# A minibinder for Clostridium beijerinckii FliT, one substitution at a time

The target is the flagellar protein FliT from Clostridium beijerinckii: MELYEYLDNYKEMTLQLISKVNEDNDINELLDQRAKILDEIKKINFYKEEINENKEVISIFELDKKLEILLKKKKAEVKKQIDIIRKNREARKKYNGINGNLKIFSAKG

The starting minibinder is: SEDIIQELFFKILDLFEKINKRIKRIAASKNGKKVDDEDEDEDDEEAEEMYLEGLILLKIIPKQ

In silico complex, binder last:
């Protein structure tokens, strides 16, 4: 498999990652699969091939930037939801003490 | 020679790996309310600057 083919696969997986984040799907397995492609790319003897895939590299970085921005946006939404849960817990604590809201502990955390 | 271009490309690949680790940390934010917003931002900006710098250098050093 040639360098450009590996980079194209890496790019496609990055597009899939962006889609999964938009759908709030788990991305851990796809991230691991993409990392394996990166390990394969590192094994390629570049002195055997001319490095002229600058467009693919740039596209991958642009997509990774987009993915990171999207994840930070989702992280901010999660933080906002956590703050709402904390405010609800404080209000309930005031009303009847430590009344357990199971919603807080269902997160599998 | 091409050794310099190869070294820059390997550094870009190391940046890809660093970005993967950062993204995995951000995705793991479901560890509840332990999500911190400051330490990750500083590392992320440094990595992005290195990534952009690597792209510019890779473009500036053609295979003449």
């Amino acid at each position: 498999m040639e360098l450009y083919e590996y980079l194209d696969n890496y790019k496609e997986m990055t597009l899939q990652l962006i889609s999964k984040v938009n759908e709030d799907n788990d991305i851990n397995e796809l991230l691991d699969q993409r990392a394996k492609i990166l390990d394969e790319i590192k094994k390629i003897n570049f002195y055997k091939e001319e490095i002229n895939e600058n467009k693919e590299v740039i596209s991958i970085f642009e997509l990774d930037k987009k993915l990171e921005i999207l994840l930070k946006k989702k992280k901010a939404e999660v933080k906002k939801q956590i703050d709402i849960i904390r405010k609800n817990r404080e209000a309930r604590k005031k009303y009847n003490g430590i009344n357990g809201n199971l919603k807080i502990f269902s997160a599998k955390g | 020679s091409e050794d310099i271009i190869q070294e820059l490309f390997f550094k870009i690949l190391d940046l890809f790996e660093k970005i993967n680790k950062r993204i995995k940390r951000i995705a793991a934010s479901k560890n509840g309310k332990k999500v911190d917003d400051e330490d990750e931002d500083e590392d992320d900006e440094e990595a992005e600057e290195m990534y952009l710098e690597g792209l510019i250098l890779l473009k500036i050093i053609p295979k003449q």

All structures and binding changes here come from computational predictions for each variant, and none has been measured.

## Design 1: Lys30 to Ile

Following Lys30 to Ile, the complex is predicted to be more stable. Lys30, near the end of the binder's first helix, has no consistent partner, whereas isoleucine settles against target Leu71, Lys74 and Lys75. A hydrophobic group probably suits the leucine and the lysine stems better than another positive charge does. In the binder's loop, Val35 also gains target Val78 and Lys79, while Asp37 loses its salt bridge to that lysine. This design becomes the incumbent, the best so far and the basis for the next substitution.

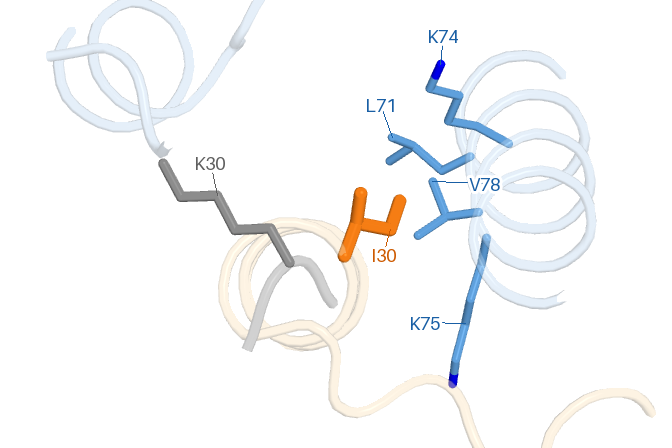
Lys30 to Ile, with the old binder overlaid on the new pose: the old side chain is gray, the new one orange, and target Leu71, Lys74, Lys75 and Val78 blue. Here and below, any dashes link polar atoms that lie close in one sampled model; some don't hold up in repeat predictions, and the text doesn't count them.

## Design 2: Leu58 to Val

Our model estimates that Leu58 to Val boosts binding. From the binder's second helix, leucine rests on target Val57, Ile58 and Phe61. Valine keeps those partners and adds target Asn54, while binder Leu55 comes against target Ile58 and Phe61. The shorter side chain may let this helix seat more comfortably, although binder Lys33 and Val35 give up some packing. Val58 is carried forward.

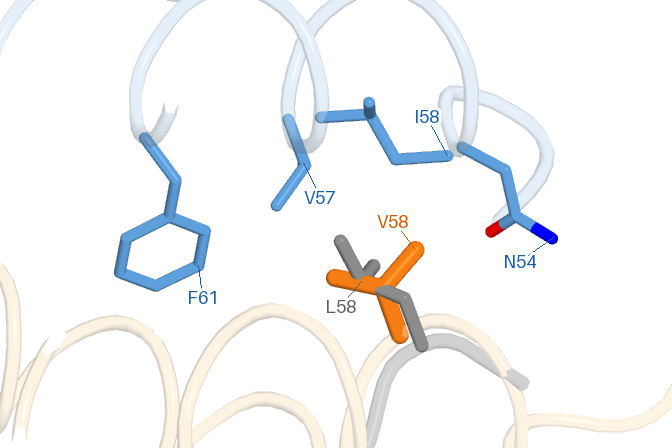
Leu58 to Val, with target Asn54, Val57, Ile58 and Phe61.

## Design 3: Asn31 to Lys

The way I see it, Asn31 to Lys is a predicted gain for binding. At the end of the binder's first helix, asparagine hydrogen-bonds to target Asp26, while lysine only grazes target Asp26 and Asn28, so the direct contacts hardly explain the result. A positive charge near the aspartate may help, as may the restored packing of binder Lys33 on target Ile82 and binder Val35 on target Lys75 and Val78. Lys31 joins the incumbent.

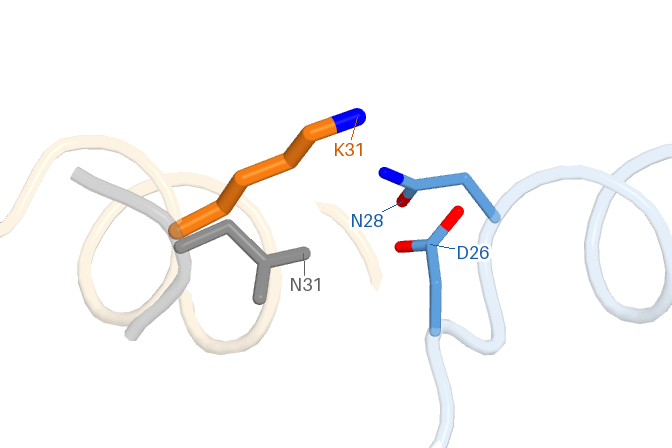
Asn31 to Lys, with target Asp26 and Asn28.

## Design 4: Phe9 to Met

With Phe9 to Met, the modelled complex is about as stable as the incumbent's. In the binder's first helix, the ring lies against target Leu3 and Phe46; methionine touches target Phe46 and Ile51. This hydrophobic patch seems to accept a flexible nonpolar chain about as readily as an aromatic one. Phe9 stays.

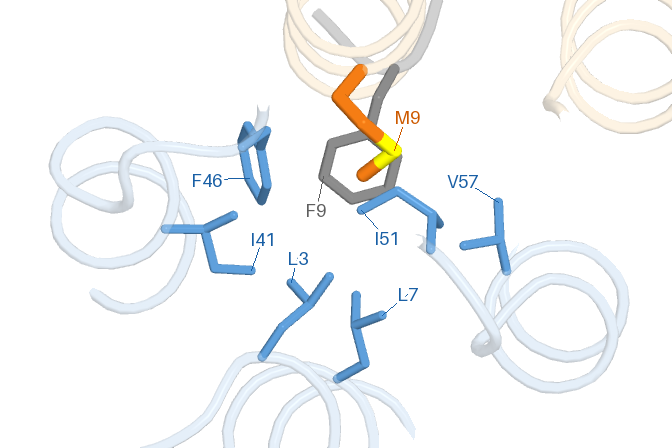
Phe9 to Met, with target residues including Leu3, Phe46 and Ile51.

## Design 5: Ile23 to Leu

Our model estimates that Ile23 to Leu leaves binding essentially unchanged. Both isomers reach from the first helix to target Leu31 and Leu67, with leucine trading target Asp64 for Glu68 and Leu71. Similar hydrophobic bulk apparently serves, wherever the branch falls. The incumbent keeps Ile23.

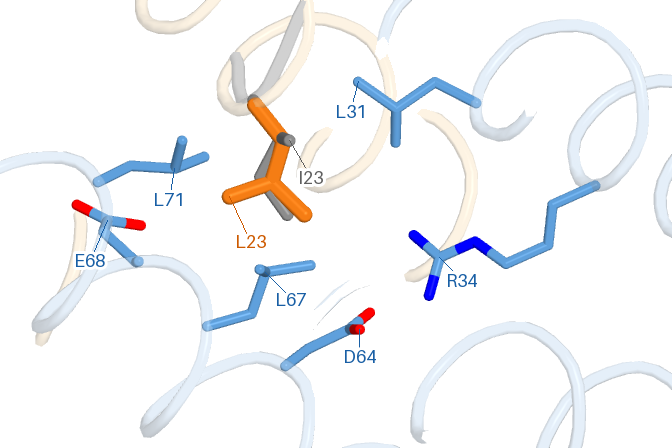
Ile23 to Leu, with target residues including Leu31, Asp64, Leu67, Glu68 and Leu71.

## Design 6: Pro62 to Gln

I read Pro62 to Gln as a gain in predicted binding. Proline, late in the binder's second helix, only brushes target Ile51, while glutamine lies against target Asn54. Glutamine also restores the backbone NH that proline lacks, which may steady the helix. Farther away, binder Glu40 forms a salt bridge with target Lys75, and binder Ile23 exchanges target Asp64 for Leu71, so the benefit need not be wholly local. Gln62 is carried forward.

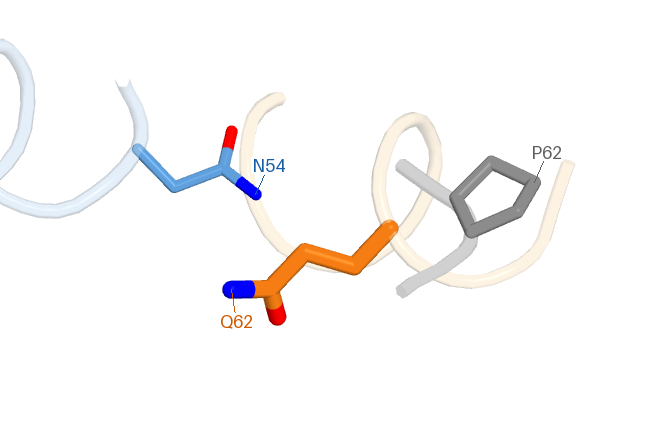
Pro62 to Gln, with target Asn54.

## Design 7: Asp44 to Glu

After Asp44 to Glu, the computed stability of the complex is about the same. Aspartate, in the second helix, forms a salt bridge with target Lys72. The longer glutamate scarcely meets that lysine, and binder Glu40 loses its bridge to target Lys75. Perhaps these particular ion pairs contribute little individually. Asp44 remains.

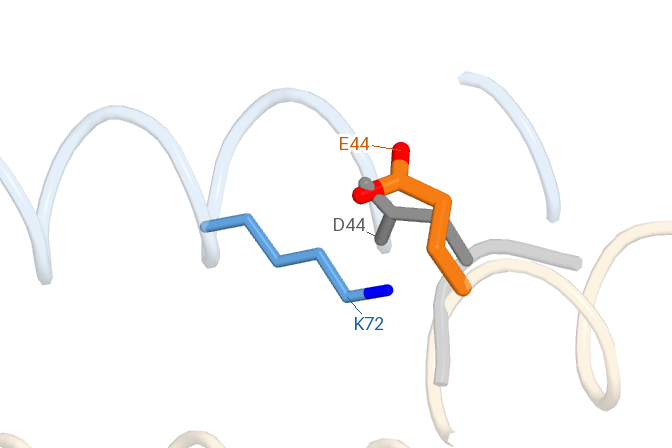
Asp44 to Glu, with target Lys72.

## Design 8: Ala28 to Glu

By our model's estimate, Ala28 to Glu makes no real difference to binding. This first-helix alanine has no regular contact with the target, and glutamate merely skims target Asn28, leaving the new charge without an evident partner. The incumbent retains Ala28.

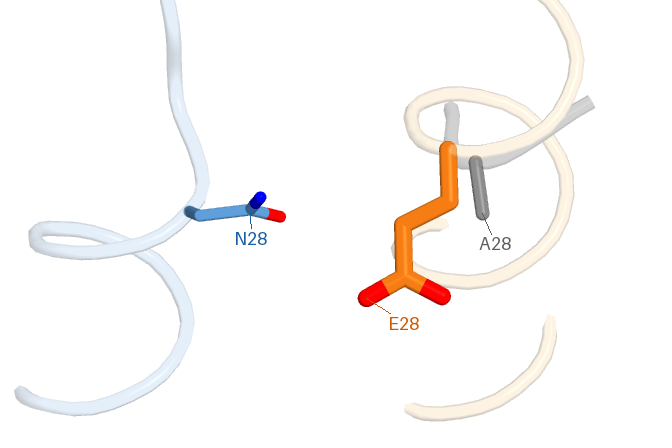
Ala28 to Glu, with target Asn28.

## Design 9: Gln6 to Lys

To my eye, Gln6 to Lys is a non-event for predicted binding. Early in the first helix, glutamine makes only glancing contact with target Phe46, whereas lysine leans on it and hydrogen-bonds to its backbone. Binder Ile61 also picks up target Asn52, but binder Val58 and Gln62 both let go of target Asn54. The gains and losses may cancel, and Gln6 stays.

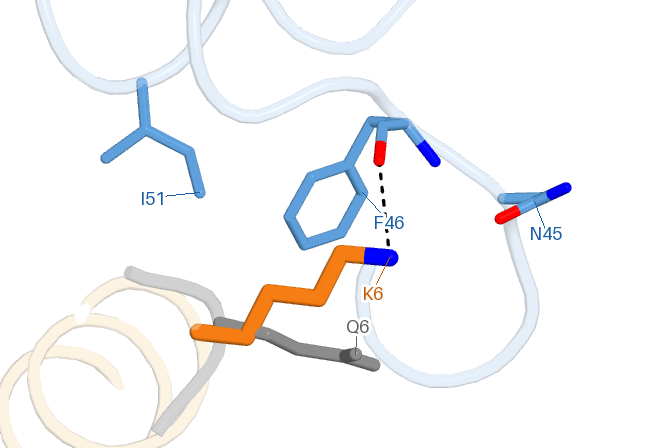
Gln6 to Lys, with target Asn45, Phe46 and Ile51.

## Design 10: Phe16 to Met

Following Phe16 to Met, the complex is predicted to be less stable. Midway along the first helix, phenylalanine sits among target Leu38, Ile60 and Phe61. Methionine reaches all of them and target Tyr10 too, but I suspect a flexible chain fills the space less well than a rigid ring. Binder Ile12 and Ile23 also lose target Val57 and Leu71, respectively. The incumbent keeps Phe16.

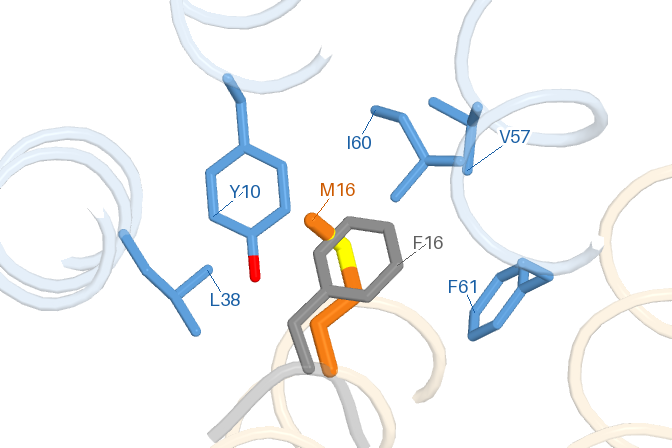
Phe16 to Met, with target Tyr10, Leu38, Val57, Ile60 and Phe61.

## Design 11: Gly32 to Asn

Our model finds binding about the same with Gly32 to Asn. Neither residue, at the very end of the first helix, holds a contact with the target. Distant changes may offset each other: binder Asp14 gains a salt bridge to target Lys42, for example, while binder Val58 and Gln62 lose target Asn54. Gly32 remains.

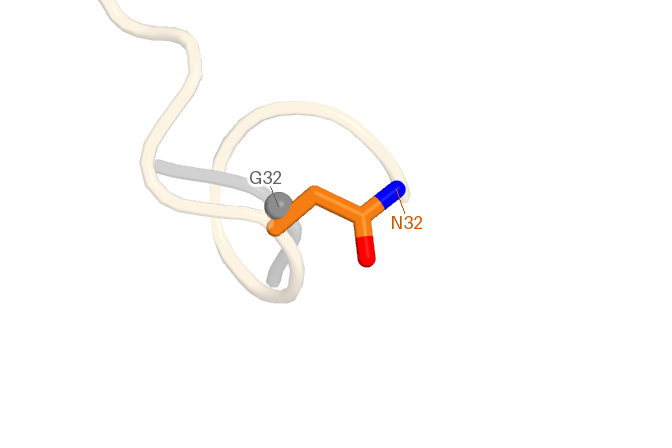
Gly32 to Asn, with no target residue near enough to draw.

## Design 12: Glu40 to Gln

I take Glu40 to Gln to be neutral for predicted binding. Glutamate, in the second helix, pairs with target Lys72 and Lys75, while the uncharged amide only just reaches Lys72. Salt bridges exposed to water often yield little net energy, which could explain why these are dispensable. Glu40 stays in the incumbent.

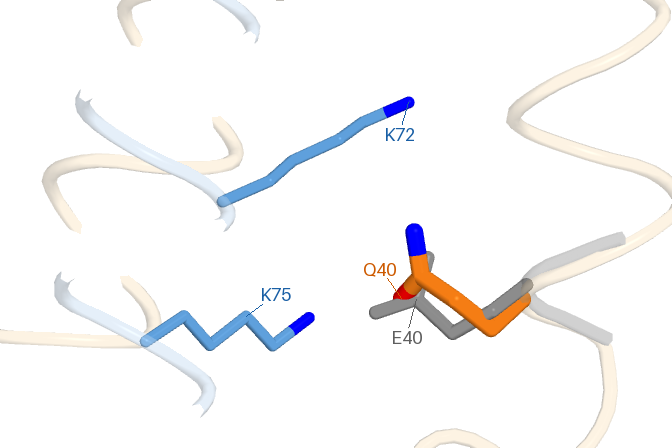
Glu40 to Gln, with target Lys72 and Lys75.

## Design 13: Lys31 to Phe

With Lys31 to Phe, the modelled complex is less stable. In the current incumbent, binder Lys31 makes a salt bridge with target Asp26. Phenylalanine lies against target Asn25 and Asp26 but offers this polar spot neither charge nor a hydrogen bond, a likely reason for the loss. The loop packing of binder Lys33 and Val35 that returned with Lys31 also disappears. Lys31 is retained.

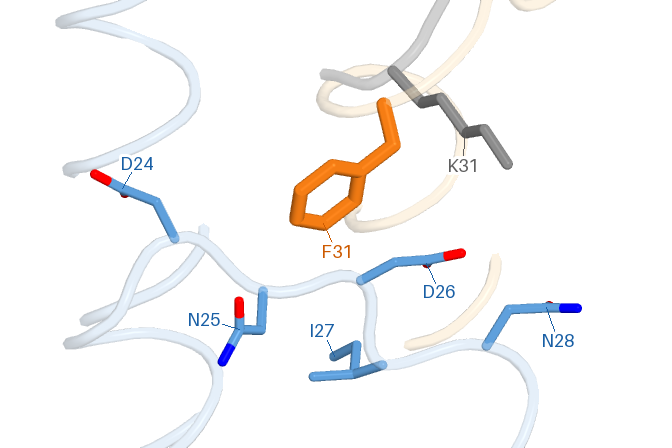
Lys31 to Phe, with target Asp24, Asn25, Asp26, Ile27 and Asn28.

## Design 14: Val35 to Ile

Our model estimates that Val35 to Ile diminishes binding. Both side chains reach from the binder's loop to target Lys75, Val78 and Lys79, but their neighbours change partners. Binder Lys33 loses target Ile82 and binder Asp36 loses its salt bridge to target Arg86, while binder Asp37 gains one to target Lys79. The extra carbon may push the loop into a poorer position. Val35 stays.

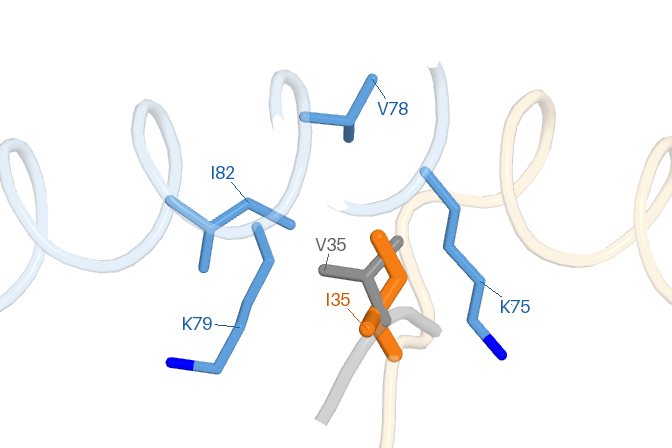
Val35 to Ile, with target Lys75, Val78, Lys79 and Ile82.

## Design 15: Phe16 to Leu

As I see it, Phe16 to Leu is a predicted loss for binding. Leucine meets target Leu38, Ile60 and Phe61 just as phenylalanine does, though binder Asp43 loses its salt bridge to target Lys72. Taken with methionine, this suggests that hydrophobicity alone is insufficient and that the ring's size and flat face matter. The incumbent is unchanged.

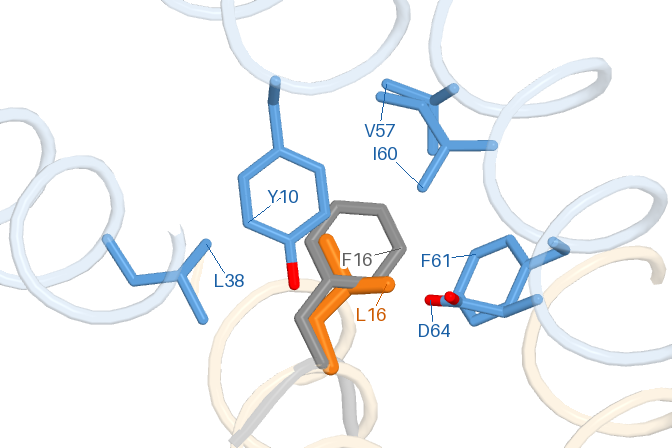
Phe16 to Leu, with target residues including Leu38, Ile60 and Phe61.

## Design 16: Phe16 to Tyr

After Phe16 to Tyr, the complex is computed to be less stable. Tyrosine preserves the ring's contacts with target Leu38, Ile60 and Phe61 and adds hydrogen bonds to the backbone of target Ile58 and Ile60. Accommodating a hydroxyl in this nonpolar site may cost more than those bonds repay, and binder Ile23 also loses target Leu71. Phe16 remains.

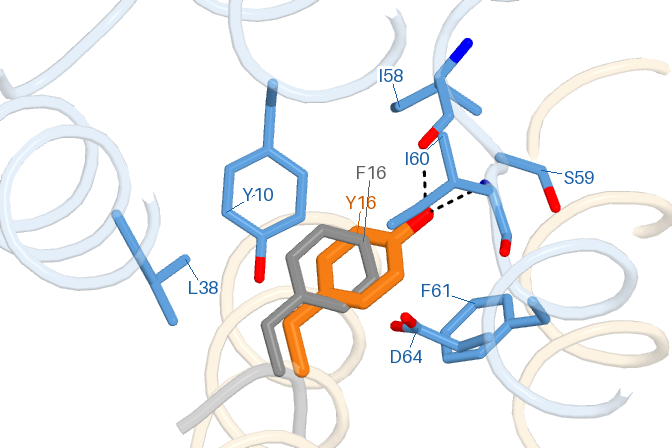
Phe16 to Tyr, with target residues including Leu38, Ile58, Ile60 and Phe61.

## Design 17: Ile30 to Met

Our model predicts weaker binding for Ile30 to Met. Both residues lie against target Leu71, Lys74 and Lys75, but with methionine, binder Lys33 loses target Ile82 and binder Val35 loses target Val78. A new hydrogen bond from binder Ser29 to target Lys75 does not appear to compensate. Since isoleucine outperforms both lysine and methionine, I infer that a compact, branched hydrophobe fits better than a long, flexible chain. Ile30 stays.

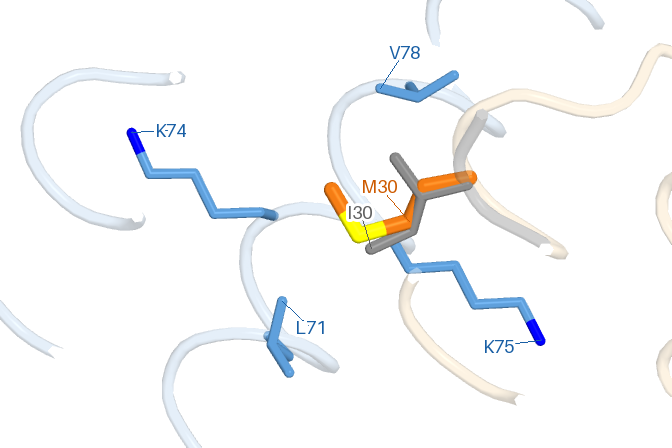
Ile30 to Met, with target Leu71, Lys74, Lys75 and Val78.

## The final design and what FliT wants from a binder

The best overall is design 6, which combines Lys30 to Ile, Leu58 to Val, Asn31 to Lys and Pro62 to Gln. It is predicted to bind far better than the starting minibinder, and its interface is modelled with confidence.

Its sequence is: SEDIIQELFFKILDLFEKINKRIKRIAASIKGKKVDDEDEDEDDEEAEEMYLEGLILVKIIQKQ

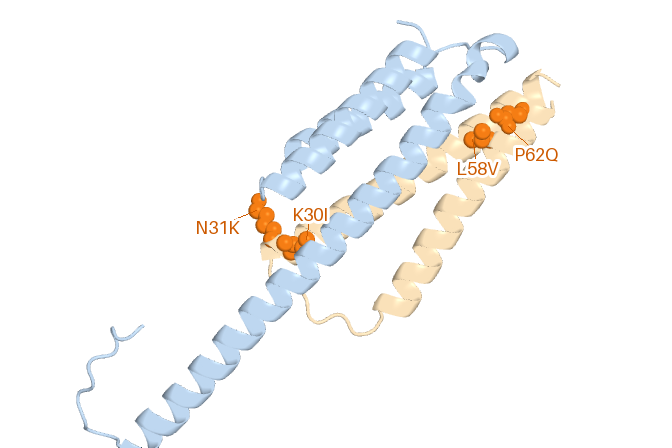
The whole final complex, with the target pale blue, the binder pale orange and the side chains that differ from the start as orange spheres.

The predictions favor a hydrophobic face along the binder's first helix, centred on Phe16 against target Leu38, Ile60 and Phe61. Keep phenylalanine there, since methionine, leucine and tyrosine all fall short. Binder positions 9 and 23 are more forgiving, accepting methionine and leucine, respectively. Alongside this face, binder Glu17, Arg22 and Lys24 pair with target Lys42, Glu68 and Asp32, though no substitution tests their worth.

Where that helix meets the loop, the predictions favor binder Ile30 against target Leu71 and its neighbouring lysines, binder Lys31 near target Asp26, and binder Val35 against target Val78. Avoid lysine or methionine at 30, asparagine or phenylalanine at 31, and isoleucine at 35; each comes with less packing by the binder's loop.

On the binder's second helix, the predicted preference is for valine over leucine at 58 and glutamine over proline at 62, both beside target Asn54. The salt bridges of binder Glu40 and Asp44 appear negotiable. Overall, the models favor closely fitted nonpolar side chains on FliT's hydrophobic patches, with compatible polar groups at the edges.